The starting design is a 116-residue nanobody that sits against a bacterial addiction module toxin of the HicA family, using all three CDR loops and part of its framework.

Target sequence: MKSISGKDLCRILEKKGWLLKKIHGSHHVYMKSGRTERISVPVHGNKDLKAGMLKAIMKIAEIEESEL

Starting binder: QVQLVESGGGLVQPGGRLRLSCAASGFTSDIELVQWYRQSPGTERELVAAIAIEDGDTDYGDSVKGRFTISRDNAKTTVYLEMNSLKPEDTATYYCSAYYRNRFYWGRGTQVTVSS

Here is the predicted structure of the unmutated complex.
């Protein structure tokens, strides 16, 4: 699976209807109407997310690999 | 029934150590993500640590990085939070959560108090 940065994942989340609720340190916190989940994305410039973290977030947010 | 139970909280002096446990029951091998959150009165919950169960990748909140370690028992469904160099500002209720079958599950929380 191709990895992307936290910054890029935030853009994809926003396209999928997730709203930025707050920024806490290096973490951008997203929520979506009708869902109770919180998605916390570590953002460190253009640094790529760890593969396991990216996979887990993609499953929560229903993001397919083709959307990366 | 799916259940998360936190334990290991308590009163400790500054500089002390605690280990929190999050015992999961009723879950299968489908758990995707386990997280520790904390909340002090009058604040919102903040992420402390996360572990992606399949790959073992971890993530930490800025205020605890280098002091706290999240881990899991590969033979069991228990996730740990090792808390070192504790500070008064670490005082909070600590909650475990798990993402399983398209839902987040939450424990009831365990209190950690750091005070001299």
């Amino acid at each position: 699976m191709k990895s992307i940065s936290g910054k890029d994942l935030c853009r994809i989340l926003e396209k999928k209807g997730w709203l930025l609720k707050k920024i806490h340190g290096s973490h951008h916190v997203y929520m979506k109407s009708g869902r109770t989940e919180r998605i916390s994305v570590p953002v460190h410039g253009n640094k790529d997310l760890k593969a396991g973290m990216l996979k887990a977030i993609m499953k929560i947010a229903e993001i397919e690999e083709s959307e990366l | 029934q799916v259940q998360l139970v936190e334990s290991g909280g308590g009163l400790v002096q500054p500089g002390g150590r605690l280990r929190l446990s999050c015992a999961a029951s009723g879950f299968t091998s489908d758990i995707e993500l386990v997280q520790w959150y904390r909340q002090s009165p009058g604040t919102e919950r903040e992420l402390v640590a996360a572990i992606a169960i399949e790959d073992g990748d971890t993530d930490y909140g800025d205020s605890v990085k280098g002091r706290f370690t999240i881990s899991r028992d590969n033979a069991k469904t228990t996730v740990y939070l090792e808390m070192n160099s504790l500070k008064p500002e670490d005082t909070a209720t600590y909650y475990c959560s798990a993402y399983y079958r398209n839902r987040f599950y939450w424990g009831r929380g365990t209190q950690v108090t750091v005070s001299s």

Residues are numbered sequentially along each chain, not by an antibody scheme. The binder's CDR2 covers the target's Lys50 and the helix around Gly52, and extends to His27 and Pro42 on the target's strands. CDR1 meets target Ala56 and Lys59 farther along the helix, while CDR3 rests on target Ile60 and Glu37. From the binder's framework, Glu44, Glu46 and Asp62 reach target Lys22, His24 and Ser26, respectively.

Every structure and effect described here is computed by a predictive model, not measured. Each candidate makes a swap in the template, the best design at that point.

The first candidate is D59F, in CDR2, where Asp59 hydrogen-bonds to target His27 and lies against both it and Pro42. With D59F in place, the binder is predicted to underperform the template by a wide margin. No reliable placement emerges, plausibly because a bulky ring cannot replace the polar bond to histidine.

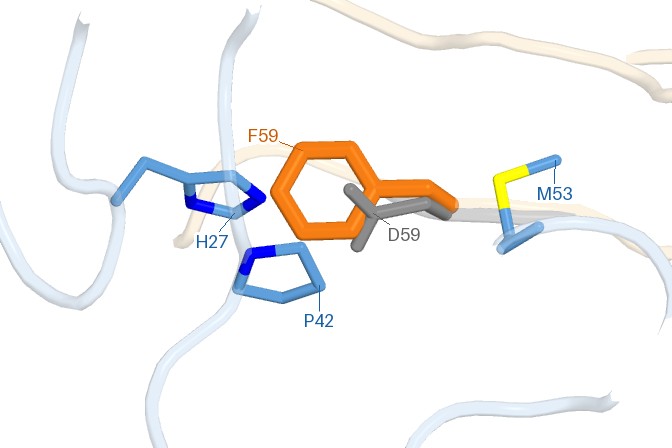
D59F overlaid on the template's pose, with the old side chain gray, the new one orange, and target His27, Pro42 and Met53 blue. Here and below, any dashes link polar atoms that lie close in one sampled model; a bond that most other predictions lack is treated as absent in the text.

D57E lengthens CDR2's Asp57, which touches target Lys50 and Gly52 and hydrogen-bonds to the Gly52 backbone. For this variant, predicted affinity falls far below the template's. Its binding position is uncertain. Since the charge is unchanged, the extra methylene is the likely problem.

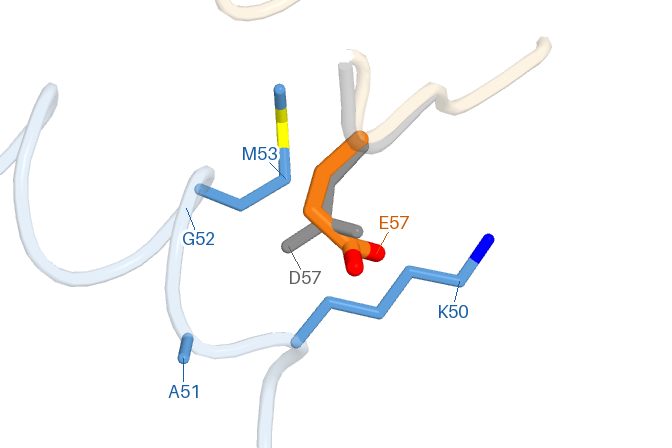
D57E superimposed on the template's pose, beside target Lys50, Gly52 and Met53.

N102K places a positive charge in CDR3, where Asn102 only grazes target Glu37. The variant's modelled affinity increases, and it becomes the template. Lys102 also just brushes Glu37, while binder Leu33 gains contact with target Met53. Attraction to nearby acidic residues may help, but the contacts do not clearly explain the gain.

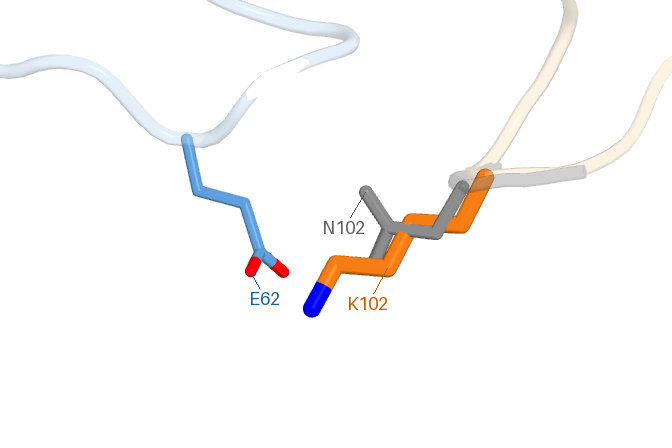
N102K, shown with target Glu62.

A52L enlarges CDR2's Ala52, which rests on the target's Gly52. According to the prediction, this makes the binder much worse than the template at holding the target. No dependable arrangement is found. Glycine lets a partner come very close to the helix backbone, which probably leaves too little room for leucine.

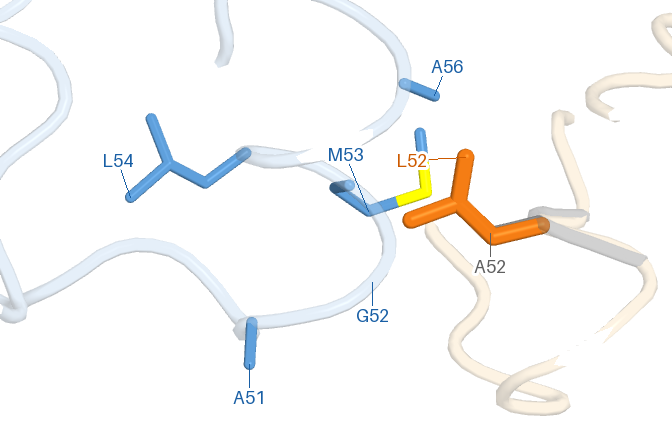
A52L overlaid on the template's pose, near target Gly52, Met53 and Ala56.

The next swap is D57F, which puts a ring where the binder's Asp57 meets target Lys50 and bonds to the Gly52 backbone. The predicted outcome for binding is a steep decline from the template. The complex cannot be modelled with confidence; added bulk and a lost hydrogen bond could both contribute.

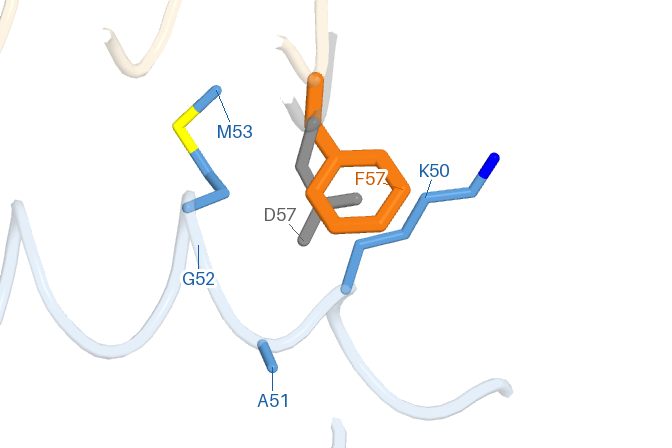
D57F with target Lys50, Ala51, Gly52 and Met53.

D57N keeps the size of that same aspartate, next to target Lys50 and Gly52, but removes its charge. Within the binder, this change decreases computed affinity relative to the template. Asn57 still touches Lys50 but loses Gly52, hydrogen bond included. Binder Asp55 also leaves Gly52, and its salt bridge to target Lys55 passes to binder Glu54. Similar shape appears insufficient without the backbone bond.

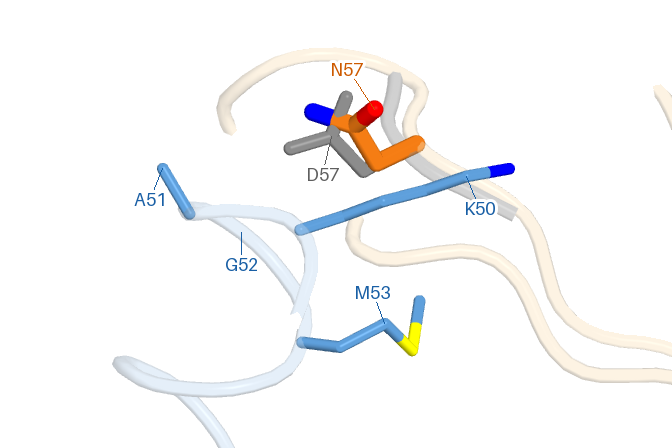
D57N beside the target stretch from Lys50 to Met53.

Y99F removes the hydroxyl from CDR3's Tyr99, which lies against target Ile60. With Y99F in place, the binder is predicted to outperform the template, so the template now carries N102K+Y99F. Phe99 keeps Ile60 and adds target Lys59. The less polar ring may settle more comfortably against the isoleucine and the hydrocarbon part of the lysine.

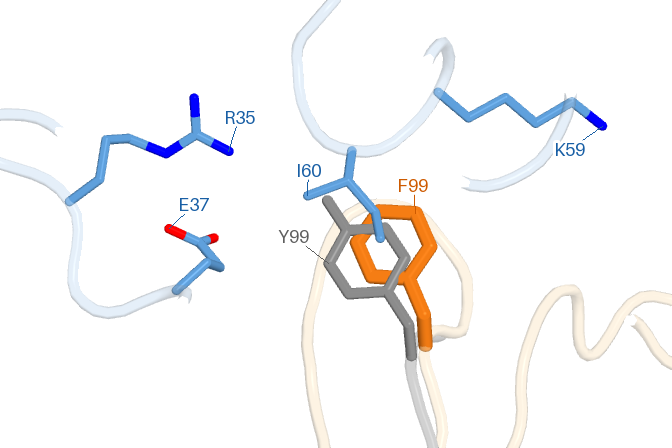
Y99F among target Arg35, Glu37, Lys59 and Ile60.

D30N neutralizes CDR1's Asp30, which has no consistent contact with the target. For this variant, expected affinity stays about level, and the template is kept. Asn30 likewise finds no steady partner, although binder Asp59 picks up target Met53. The position seems too remote for its charge to matter much.

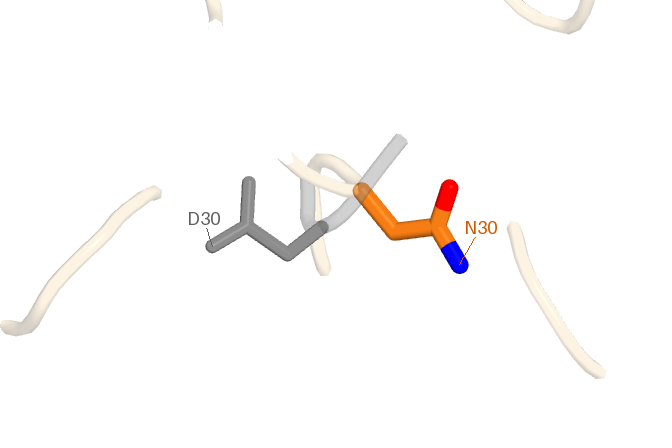
D30N, with no target residue near enough to draw.

D55S shortens CDR2's Asp55, which touches target Gly52 and forms a salt bridge with Lys55. The variant's predicted affinity is roughly maintained, and the swap is not adopted. Ser55 hardly reaches Gly52 and makes no salt bridge, while binder Ala52 gains target Met53. Either the bridge contributes little, as is common for exposed charge pairs, or the new packing may offset its loss.

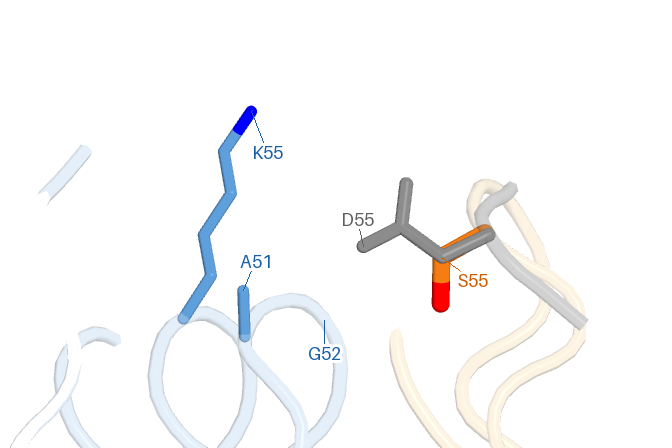
D55S near target Ala51, Gly52 and Lys55.

F99I substitutes a branched side chain for the binder's Phe99, which rests on target Lys59 and Ile60. According to the prediction, the binder becomes far worse than the template at holding the target. Ile99 touches target Glu37 and Ile60 but not Lys59, which also loses its salt bridge to binder Glu32. Binder Leu33 exchanges target Ala56 for Ile60, binder Ala52 exchanges target Gly52 for Met53, and binder Lys102 reaches target Glu62. This suggests a shifted fit along the whole helix.

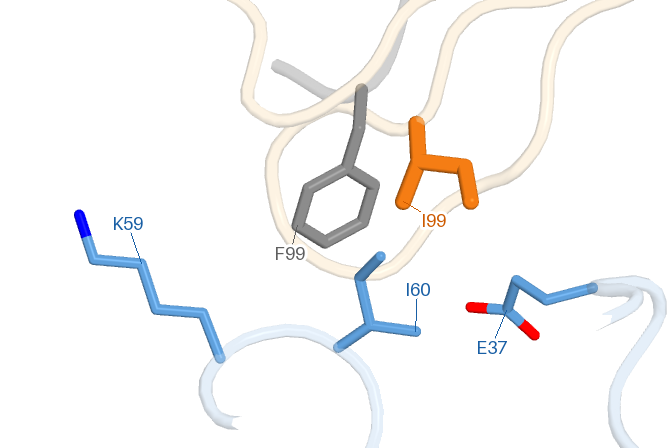
F99I with target Glu37, Lys59 and Ile60.

Another swap, F99S, replaces the same ring on target Lys59 and Ile60 with a small polar group. The modelled outcome is a decline in binding from the template. Ser99 retains only Ile60, binder Glu32 loses its bridge to Lys59, and binder Phe104 leaves Ile60. Binder Leu33, Tyr37 and Leu47 gain target Ile60, Arg38 and His27, respectively. The ring probably supports its neighbours, though the contacts do not establish why serine costs less than isoleucine.

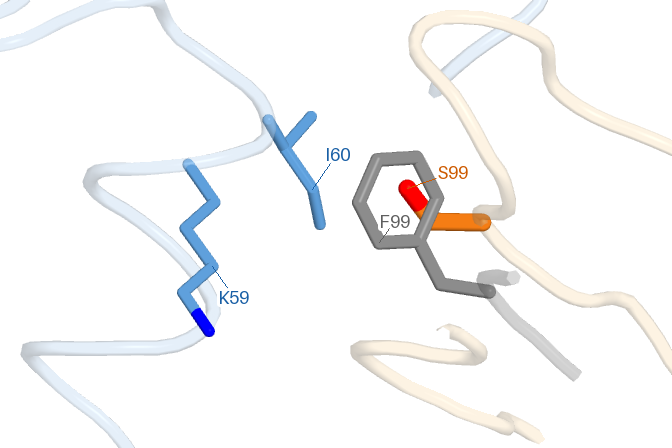
F99S beside target Lys59 and Ile60.

D57S trims the binder's Asp57, the residue that contacts target Lys50 and bonds to the Gly52 backbone. This change leaves predicted affinity essentially unaltered, and the template stands. Ser57 keeps Lys50 and bonds to the backbone of target Met53 instead, while binder Ala52 also gains Met53. As with D57N, binder Asp55 leaves Gly52 and yields target Lys55 to binder Glu54. The replacement backbone bond may therefore be why serine is tolerated better than asparagine.

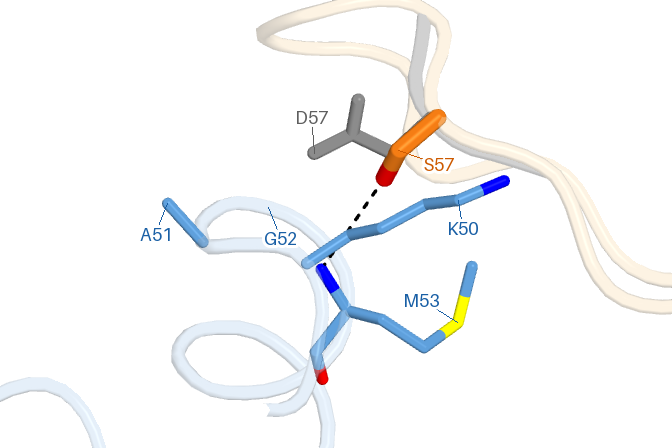
D57S alongside target Lys50, Gly52 and Met53.

F104W expands CDR3's Phe104, which sits against target Glu37 and Ile60. With F104W in place, the binder is expected to underperform the template. Trp104 touches the same residues, so the contacts leave the decline unexplained.

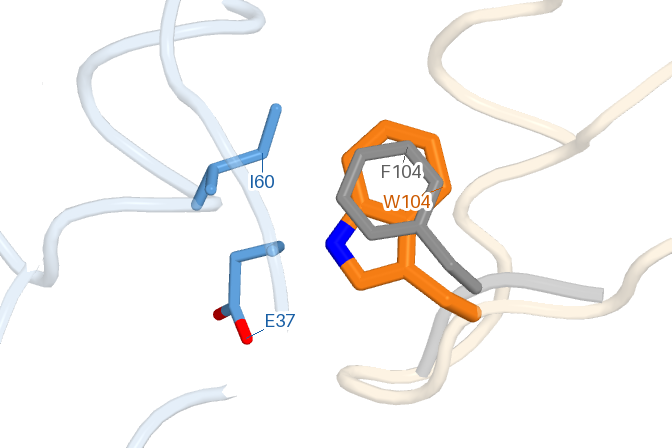
F104W with target Glu37 and Ile60.

D59R reverses the charge of the binder's Asp59, which bonds to target His27 and touches Pro42. For this variant, computed affinity falls sharply relative to the template. No trustworthy binding position results. Taken with D59F, this suggests that the site needs a short hydrogen-bond acceptor, although size and charge cannot be separated here.

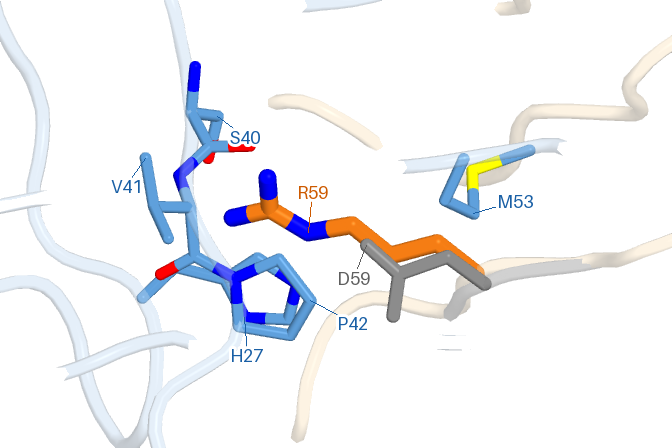
D59R overlaid on the template's pose, near target His27, Ser40, Pro42 and Met53.

A52L is tried again, now on the template that includes Phe99, replacing the binder's alanine against target Gly52. The variant's predicted affinity decreases greatly. Its placement is again unresolved, consistent with crowding in CDR2 that the CDR3 swap does not relieve.

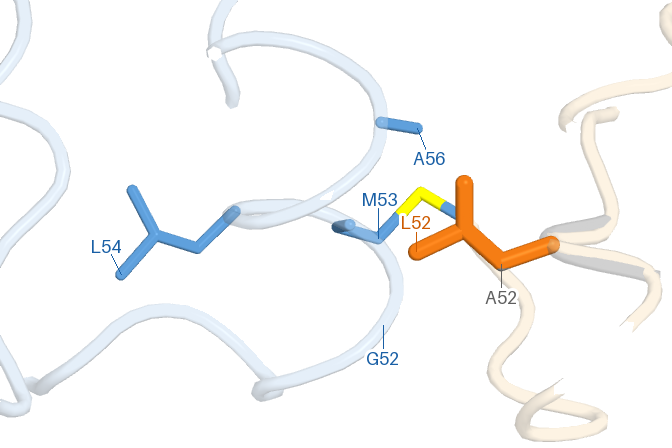
A52L superimposed on the template's pose, with target Gly52, Met53, Leu54 and Ala56.

I51L moves the branch point of CDR2's Ile51, which only skims target Met53. According to the prediction, the binder is about as good at holding the target as the template, which is retained. Leu51 is similarly peripheral. Binder Asp59 gains Met53, binder Glu44 loses its salt bridge to target Lys22, and binder Glu46 no longer packs against target His24. Those framework contacts may be of secondary importance.

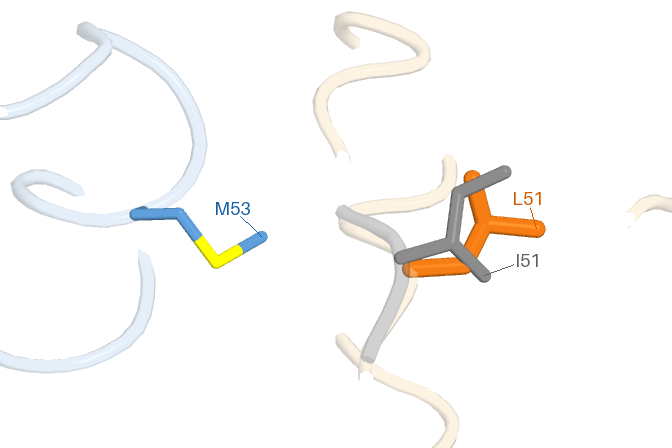
I51L next to target Met53.

The D57F swap is also made in the current template, removing the aspartate that touches target Lys50 and bonds to the Gly52 backbone. The predicted outcome for binding is a large decline. Once more no convincing complex forms in the model, which fits a need for a compact polar residue here.

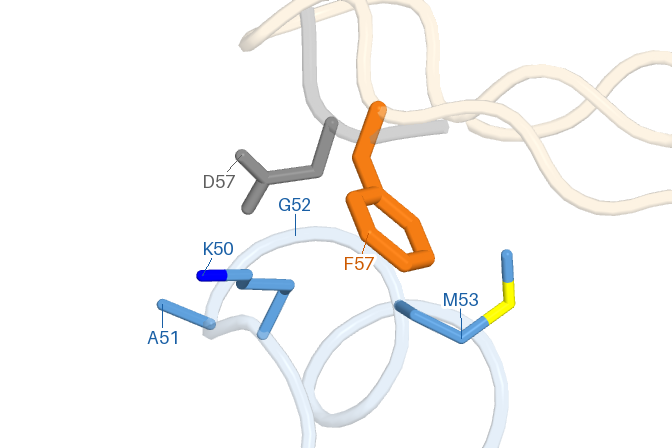
D57F near target residues Lys50 through Met53.

A52Y puts an aromatic side chain where the binder's Ala52 meets target Gly52. This change greatly decreases modelled affinity relative to the template. The binder cannot be placed reliably, and as with leucine, lack of space against the helix is the likely cause.

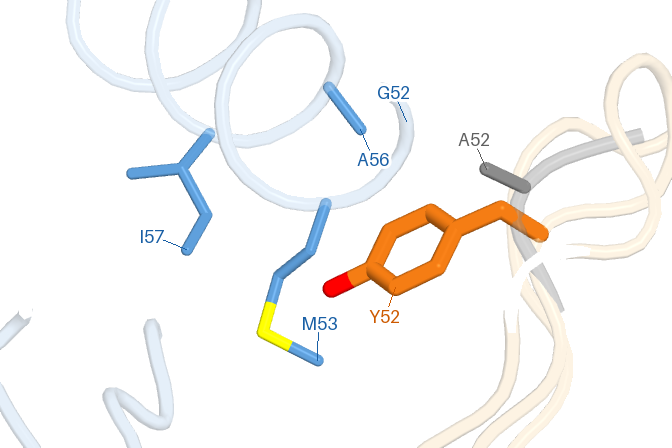
A52Y with target Gly52, Met53, Ala56 and Ile57.

The best design overall is N102K+Y99F. It has a confidently modelled interface and is predicted to bind far better than the starting design.

Final binder: QVQLVESGGGLVQPGGRLRLSCAASGFTSDIELVQWYRQSPGTERELVAAIAIEDGDTDYGDSVKGRFTISRDNAKTTVYLEMNSLKPEDTATYYCSAFYRKRFYWGRGTQVTVSS

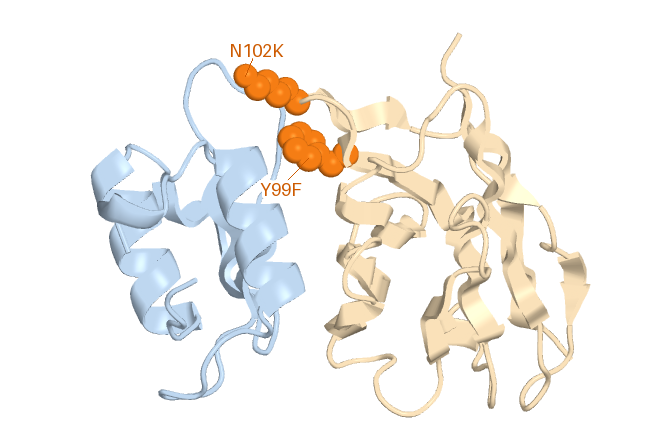
The whole final complex, with the target pale blue, the binder pale orange, and the N102K and Y99F side chains as orange spheres.

Against this target, the predictions favor a compact CDR2 fitted closely to the start of the helix. Binder position 52 does best as alanine, opposite the target's glycine. Position 57 suits a short polar side chain that bonds to the target backbone, either aspartate or serine, and position 59 suits aspartate facing target His27. Bulky residues at any of these positions carry large predicted penalties, and even the conservative glutamate and asparagine are disfavored at 57.

In CDR3, the predictions favor phenylalanine at 99, against target Lys59 and Ile60, over tyrosine, serine and especially isoleucine. They prefer phenylalanine to tryptophan at 104 and lysine to asparagine at 102, for less evident reasons. The salt bridge from binder Glu32 to target Lys59 looks worth preserving, though no swap tests it directly. Binder positions 30, 51 and 55 accept the mild swaps tried, without predicted benefit.